Designing a minibinder against an alphaproteobacterial antitoxin

The binder covers a largely helical surface of this antitoxin from Alphaproteobacteria, where leucines and a methionine lie among charged side chains. It is an 88-residue minibinder that meets the target with its first and third helices.

The target sequence is MTVLLEMIPVSDLRQNAATTLERLERSRNPIVITQRGHAAAVLMSVKSYEHSEEERQLLLRLLKSEEEIQKGEGHGLEDVMAQSRALLESKLE

The starting binder is SPKEELKDSINELKNLTLEIIEELIKKKKISKEAAKKAKEKAEKAAENILEKFKGMDEEEIKRKERRAVVEFILALLRILREAKDEAQ

Here is the predicted structure of the unmutated complex.
């Protein structure tokens, strides 16, 4: 199930900005912008960015406990389970 | 044992997810087709997580169990999001 990231040169973006935005919304995949043959930027829809940021923040919050456990400060498996149950229950909405 | 504790934890979250999928069908939030696909993905994700721990000793399981649950919950949330998106 590997999806290859689409790459387009910045000149294509400049010429086809509206179409490129439509493709981002439709495909839900980021587009890599190249400049002089090098990957220079990643273009993604706002919705995709927000989802990625939400997942990143959740991961950081939940995995922060690993350092805390090494120091005797963190919560073990049960705390992660309690947070996980709450997250799943919230998806009934 | 740590291995059984992890297995019980993964299965608990999986079963809760299956219940949530059934409730979403009842609320007409997702189609039966999307629900079937989501259930299959949830079962597969649980199998994949537990397979990684086959053959690990108890110390390694204890070191990695929290990450396994976090990885699993992220997968479950993505499955539920995909199911809701397909219903629209």
């Amino acid at each position: 199930m590997t999806v290859l990231l689409e790459m387009i040169p910045v000149s294509d973006l400049r010429q086809n900005a509206a179409t490129t935005l439509e493709r981002l919304e439709r495909s839900r995949n980021p587009i890599v912008i190249t400049q002089r043959g090098h990957a220079a930027a990643v273009l993604m829809s706002v919705k995709s960015y927000e989802h990625s940021e939400e997942e990143r923040q959740l991961l950081l919050r939940l995995l922060k406990s690993e350092e805390e456990i090494q120091k005797g400060e963190g919560h073990g498996l049960e705390d992660v389970m309690a947070q996980s149950r709450a997250l799943l229950e919230s998806k009934l909405e | 044992s740590p291995k059984e504790e992890l297995k019980d934890s993964i299965n608990e979250l999986k079963n809760l997810t299956l219940e949530i999928i059934e409730e979403l069908i009842k609320k007409k939030k997702i189609s039966k087709e999307a629900a079937k696909k989501a259930k299959e993905k949830a079962e597969k994700a649980a199998e994949n997580i537990l397979e990684k721990f086959k053959g690990m000793d108890e110390e390694e399981i204890k070191r990695k169990e929290r990450r396994a649950v976090v990885e699993f919950i992220l997968a479950l949330l993505r499955i539920l999001r995909e199911a809701k998106d397909e219903a629209q």

Every structure here, and every gain, loss or tie, is a computational estimate rather than a measurement. Each variant is made from the running best and compared with it, and all changes are in the binder.

Does R81N weaken or strengthen binding to the target? It is predicted to strengthen it. In helix 3, Arg81 rests against target His51 and forms a salt bridge with Glu55. Asn81 gives up that bridge but hydrogen-bonds to target His51, Glu54 and Lys91. A short amide that both donates and accepts hydrogen bonds seems to suit this patch of mixed charge. The variant becomes the running best.

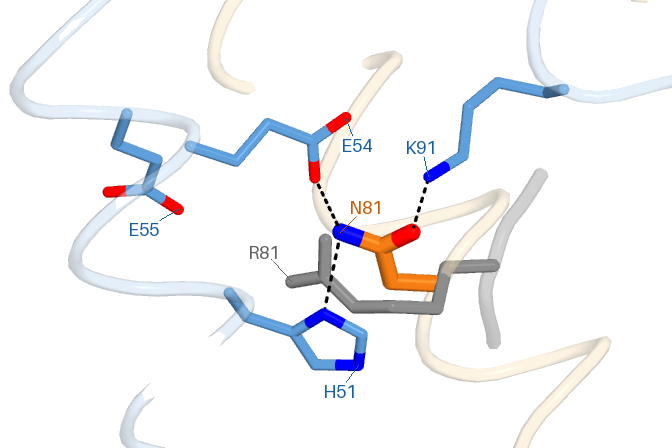
R81N beside target His51, Glu54, Glu55 and Lys91, with the old side chain gray, the new one orange and target residues blue. The close-ups each come from a single predicted structure, whose polar contacts are dashed; the text goes by what most predictions agree on, which may be fewer bonds.

Would E12F, L13D and D85Q together disrupt binding? Yes, severely, in the prediction, which finds no reliable placement for the binder. Beforehand, Glu12 pairs with target Arg85, Asp85 pairs with target Arg28, and Leu13 lies against target Met81, Ser84 and Leu88. Putting a charge on that greasy patch is probably costly, though all three changes may contribute.

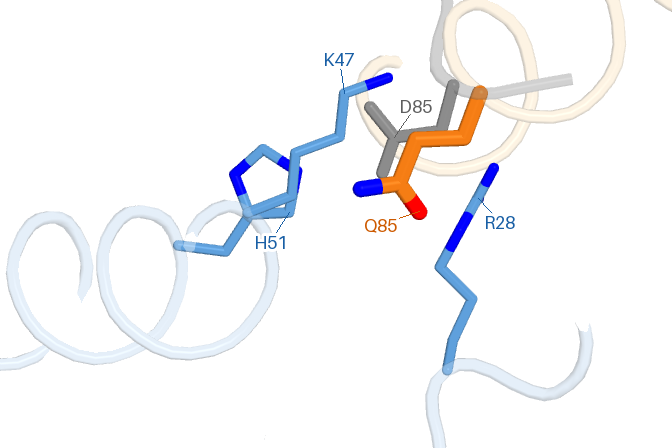
D85Q, laid onto the earlier design's pose, near target Arg28, Lys47 and His51.

What consequence does K27R have for binding? Essentially none is predicted. Both basic side chains only graze target Leu92 from helix 1, so the running best keeps Lys27.

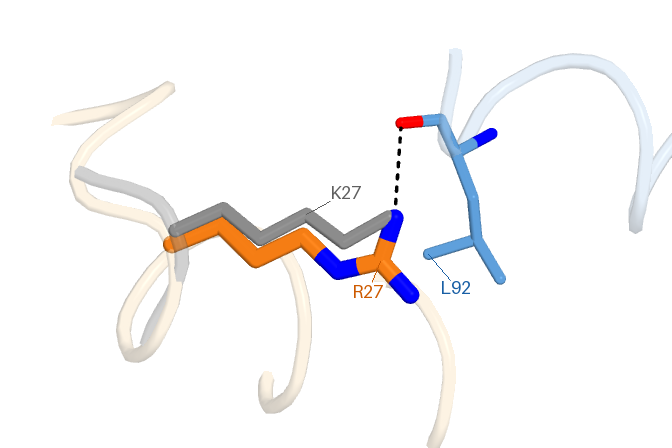
K27R near target Leu92.

Does the variant with A34E, I73A and D85R represent an improvement? Yes, a computed improvement, and it becomes the running best. Position 34, in helix 2, makes no lasting target contact. In helix 3, Ile73 sits against target Ser84 and Leu88, whereas Ala73 only brushes Leu58 and Ser84. Binder Arg85 trades Asp85's salt bridge with target Arg28 for a backbone hydrogen bond to Ser27, despite the like charge nearby. The contacts do not readily explain the gain, and no change is isolated.

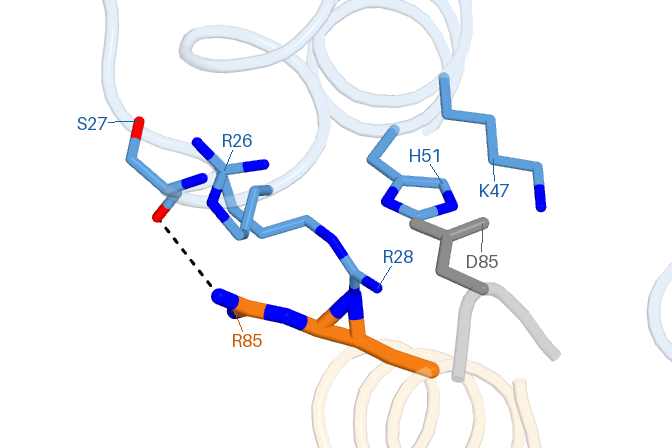
D85R near target Arg26, Ser27, Arg28, Lys47 and His51.

Could you tell me whether L74V, L77M and R78M improve affinity? No, predicted affinity drops sharply. In helix 3, Leu74 covers target Glu55, Leu58 and Leu59, but the shorter valine scarcely reaches Leu58. Met78 cannot keep arginine's salt bridge to target Glu55. Met77 retains its predecessor's contacts and adds target Leu58, so the losses at 74 and 78 are the likelier causes.

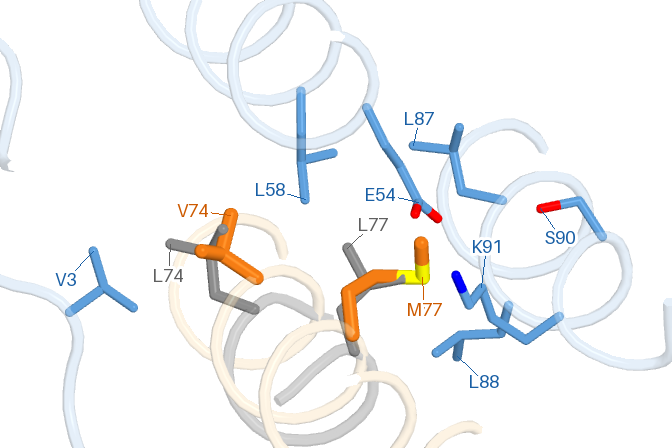
L77M and L74V near target Glu54, Leu58, Leu87, Leu88 and Lys91.

Does E12D weaken or strengthen binding? Neither; predicted binding holds steady. The shorter acid in helix 1 loses the salt bridge to target Arg85 and most of its contact with Met81, suggesting that this bridge matters little. Glu12 stays.

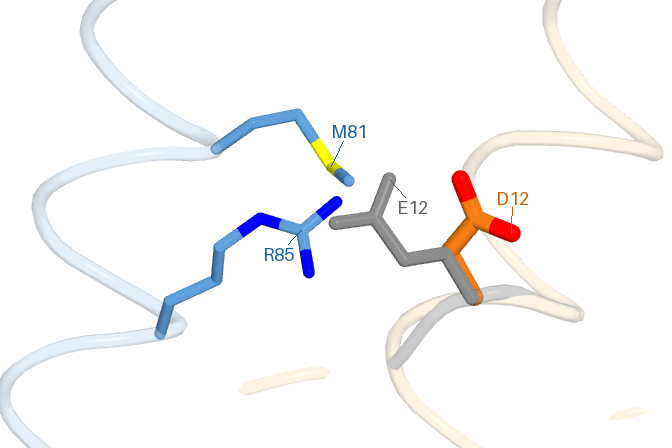
E12D beside target Met81 and Arg85.

Would L16M, V70P and L74T disrupt binding? Yes, the modelled loss is large, and no dependable complex emerges. In the running best, Leu16 touches target Arg85, Leu88 and Glu89, Val70 meets target Leu58, Leu62 and Val80, and Leu74 covers the neighbouring patch. Proline probably distorts helix 3, while threonine offers less hydrophobic surface than leucine.

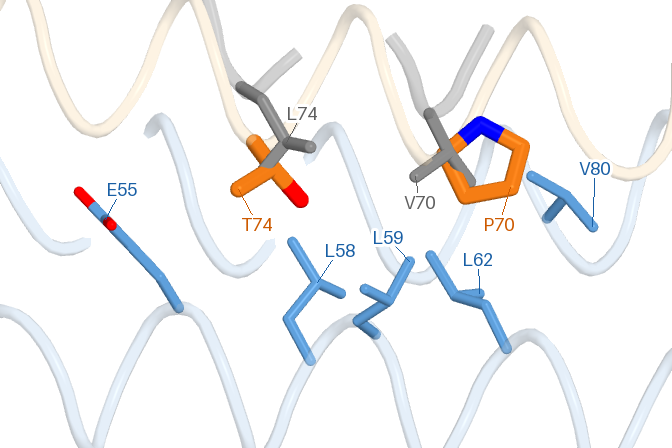
V70P and L74T near target Glu55, Leu58, Leu59, Leu62 and Val80.

What do E23Y, K27E and A73N do to binding? It is predicted to become weaker. Tyr23 rests on target Leu92 as glutamate does, but Glu27 loses the hydrogen bond that Lys27 now makes to that residue's backbone. Asn73 presses against target Leu58 and Ser84 and hydrogen-bonds to the serine. That bond may not repay placing a polar group among leucines, though the blame cannot be divided.

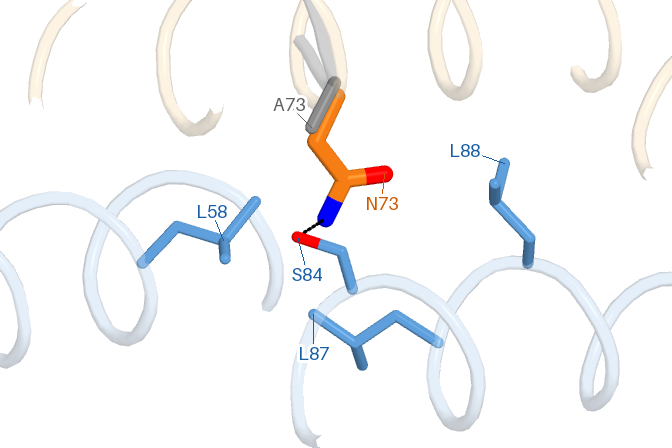
A73N among target Leu58, Ser84, Leu87 and Leu88.

Is the S9Q variant an improvement? No; computed binding is neither better nor worse. Serine and glutamine both lie against target Met81 from helix 1, and the longer side chain finds no new partner. Ser9 stays.

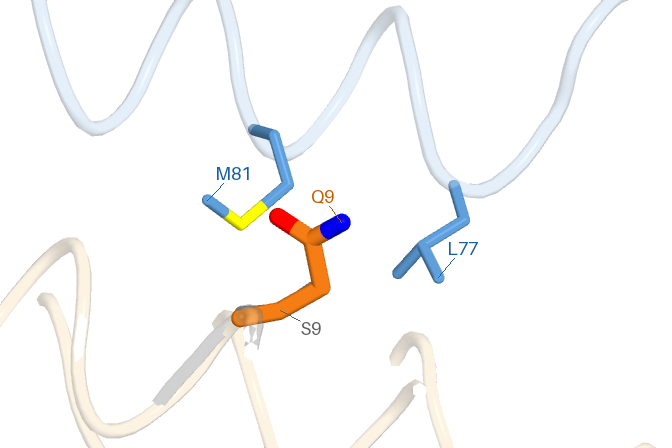
S9Q near target Leu77 and Met81.

Does E65R improve the binder's affinity? No, affinity is predicted to drop. Both side chains rest on target Leu77 from helix 3, so the contacts offer no explanation. A further positive charge beside the binder's own Arg66 and Arg67 may be unfavorable.

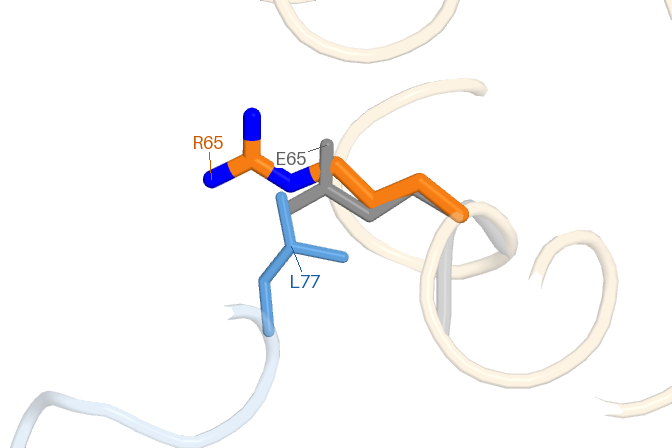
E65R beside target Leu77, with the old binder laid onto the new pose.

Does E23Q weaken or strengthen binding? Neither, according to the prediction. Glutamine leans on target Leu92 just as glutamate does, so the charge at this helix 1 position appears unimportant. The change is not kept.

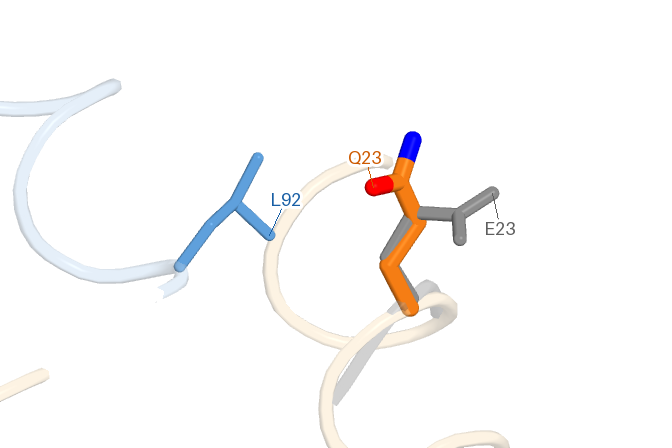
E23Q beside target Leu92.

Would E65D disrupt binding? No, modelled binding looks undisturbed. Aspartate still touches target Leu77, although binder Arg66 slips off target Gly76. Given the arginine result, charge seems to matter more than length at position 65. Glu65 stays.

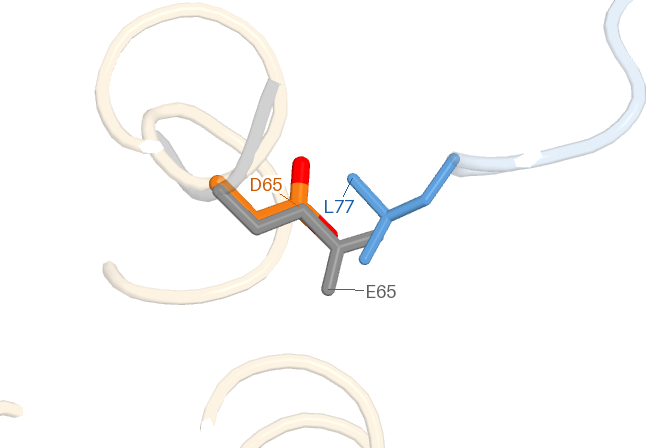
E65D beside target Leu77.

What consequence do L16Q, E23L and L74I have? Predicted binding becomes stronger. Gln16 keeps leucine's contacts with target Arg85 and Leu88, loses Glu89, and adds a hydrogen bond to the backbone of target Arg85. Leu23 gives target Leu92 a nonpolar partner, and Ile74 preserves the contacts with target Glu55, Leu58 and Leu59. Any of these could help, and all three enter the running best.

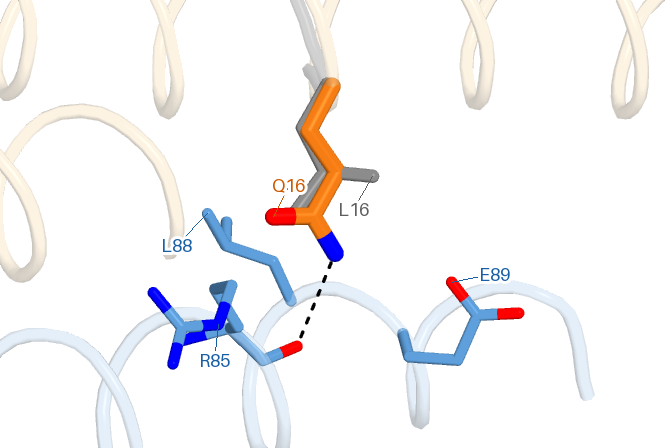
L16Q near target Arg85, Leu88 and Glu89.

Do K27R, A73T and I74L represent an improvement? No, a predicted regression. Arg27 keeps the backbone bond to target Leu92, but Leu74 lacks isoleucine's contact with target Leu59. Thr73 meets target Leu58 and hydrogen-bonds to Ser84, as asparagine does. Both of those variants fare worse, hinting that a polar group is unwelcome here, though neither tests it alone.

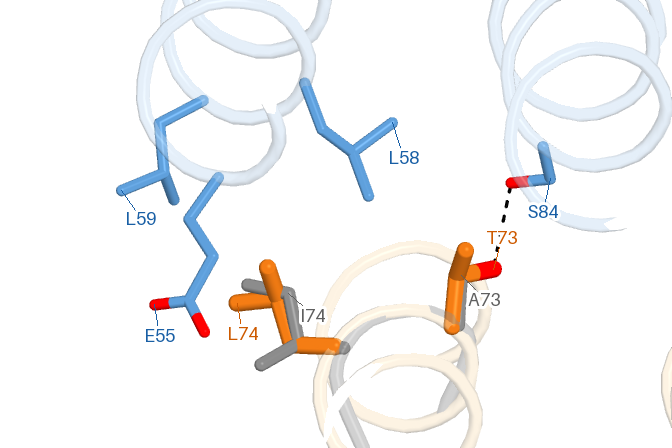
I74L and A73T near target Glu55, Leu58, Leu59 and Ser84.

Could you tell me whether K27N, N81R and R85D improve affinity? No, computed affinity falls. Arg81 forms salt bridges with target Glu54 and Glu55, and Asp85 forms one with target Arg28. However, Arg81 replaces asparagine's hydrogen-bond network and brings a positive charge near target Lys91, while Asn27 loses hold of target Leu92. The result agrees with the earlier preference for Asn81, and extra salt bridges do not guarantee a gain.

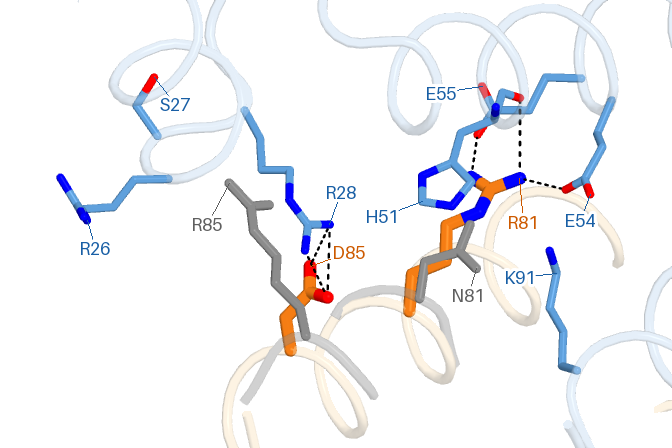
N81R and R85D near target Arg28, His51, Glu54, Glu55 and Lys91.

Does L80Y weaken or strengthen binding? It weakens predicted binding. From helix 3, tyrosine keeps leucine's contact with target Lys91 and adds a hydrogen bond to its backbone. Yet binder Leu24 and Lys27 lose target Leu92, and Gln16 no longer rests against target Arg85. The bulky ring may be nudging helix 1 away from the target.

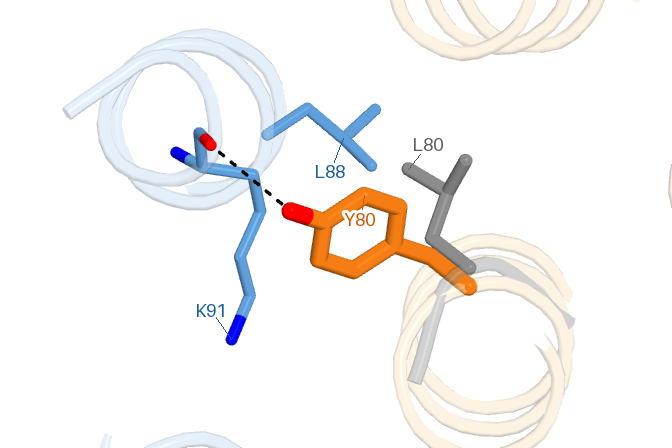
L80Y beside target Leu88 and Lys91.

Would I74R, L77I and L80V disrupt binding? Yes, the predicted damage is large. Arg74 gains a salt bridge to target Glu55 but loses Leu59 and puts a charge beside Leu58. Ile77 still meets target Leu87, Leu88 and Lys91, and Val80 still meets Lys91. Arginine is a plausible culprit, though two more beta-branched residues could also strain helix 3.

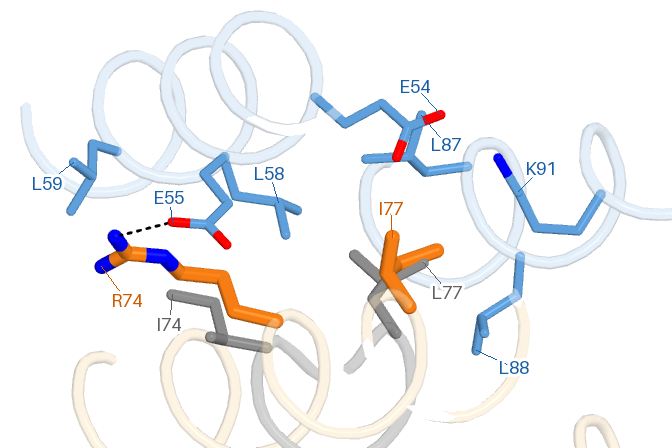
L77I and I74R near target Glu55, Leu58, Leu59, Leu87, Leu88 and Lys91.

What do S9R, V69A and R78Y do to binding? It becomes far weaker in the model, with no trustworthy binding position. In the running best, Ser9 touches target Met81, Val69 nestles against target Leu77, Val80 and Met81, and Arg78 pairs with target Glu55. Alanine probably underfills its patch and tyrosine cannot form the salt bridge, but their effects are not separable from that of Arg9.

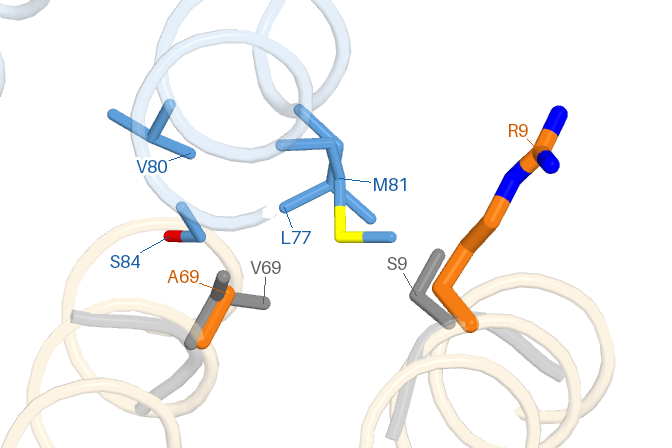
V69A and S9R, laid onto the earlier design's pose, near target Leu77, Val80, Met81 and Ser84.

Does the variant with V70T, I74W and E86R represent an improvement? No, a large predicted regression. Thr70 keeps target Leu62 but loses Leu58 and Val80. Trp74 touches only target Leu59, giving up Glu55 and Leu58, and Arg86 forfeits glutamate's salt bridge with target Arg28. Loosening the hold on target Leu58 from two positions probably contributes.

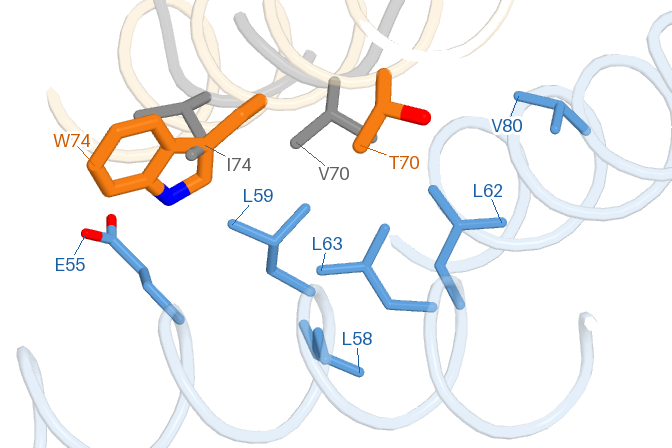
I74W and V70T near target Glu55, Leu58, Leu59, Leu62 and Val80.

The best design overall carries L16Q, E23L, A34E, I73A, L74I, R81N and D85R. It is predicted to bind far better than the start, with a confidently modelled interface.

Its sequence is SPKEELKDSINELKNQTLEIIELLIKKKKISKEEAKKAKEKAEKAAENILEKFKGMDEEEIKRKERRAVVEFAIALLRILNEAKREAQ

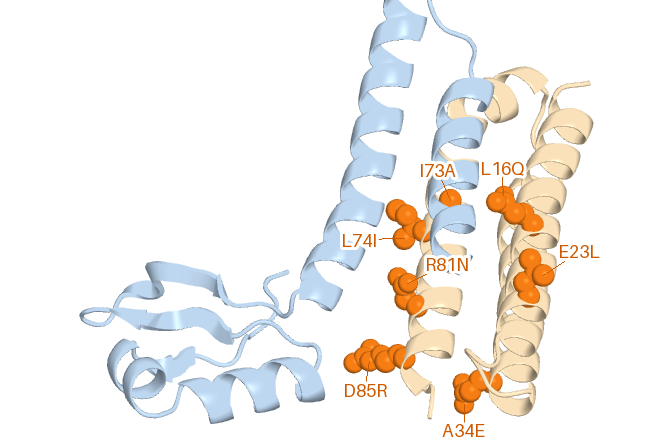
The whole final complex, with the target pale blue, the binder pale orange and side chains that differ from the start as orange spheres.

What does this target want from a binder? The predictions favor a core of medium-sized aliphatic side chains. Binder Val69, Val70 and Ile74 cover target Leu58, Leu59, Leu62, Leu77, Val80 and Met81, while binder Leu13, Ile20, Leu23, Leu24, Leu76, Leu77 and Leu80 line the stretch from target Met81 to Leu92. Alanine suffices at binder position 73.

Around that core, the predictions favor binder Asn81 for target His51, Glu54 and Lys91, which is the only gain traced to a single change. The best design also sets Arg78 against target Glu55, Glu86 against target Arg28, and Gln16, Lys27 and Lys84 against the target's backbone. An acid is preferred at binder position 65, while positions 9, 12, 23 and 27 tolerate conservative swaps.

In the binder, the predictions argue directly against arginine at 65 or 81 and tyrosine at 80. Less certainly, because these changes come in groups, they discourage a charge at 13, a smaller residue at 69, proline or threonine at 70, polar groups at 73, small, charged or bulky residues at 74, and the loss of Arg78.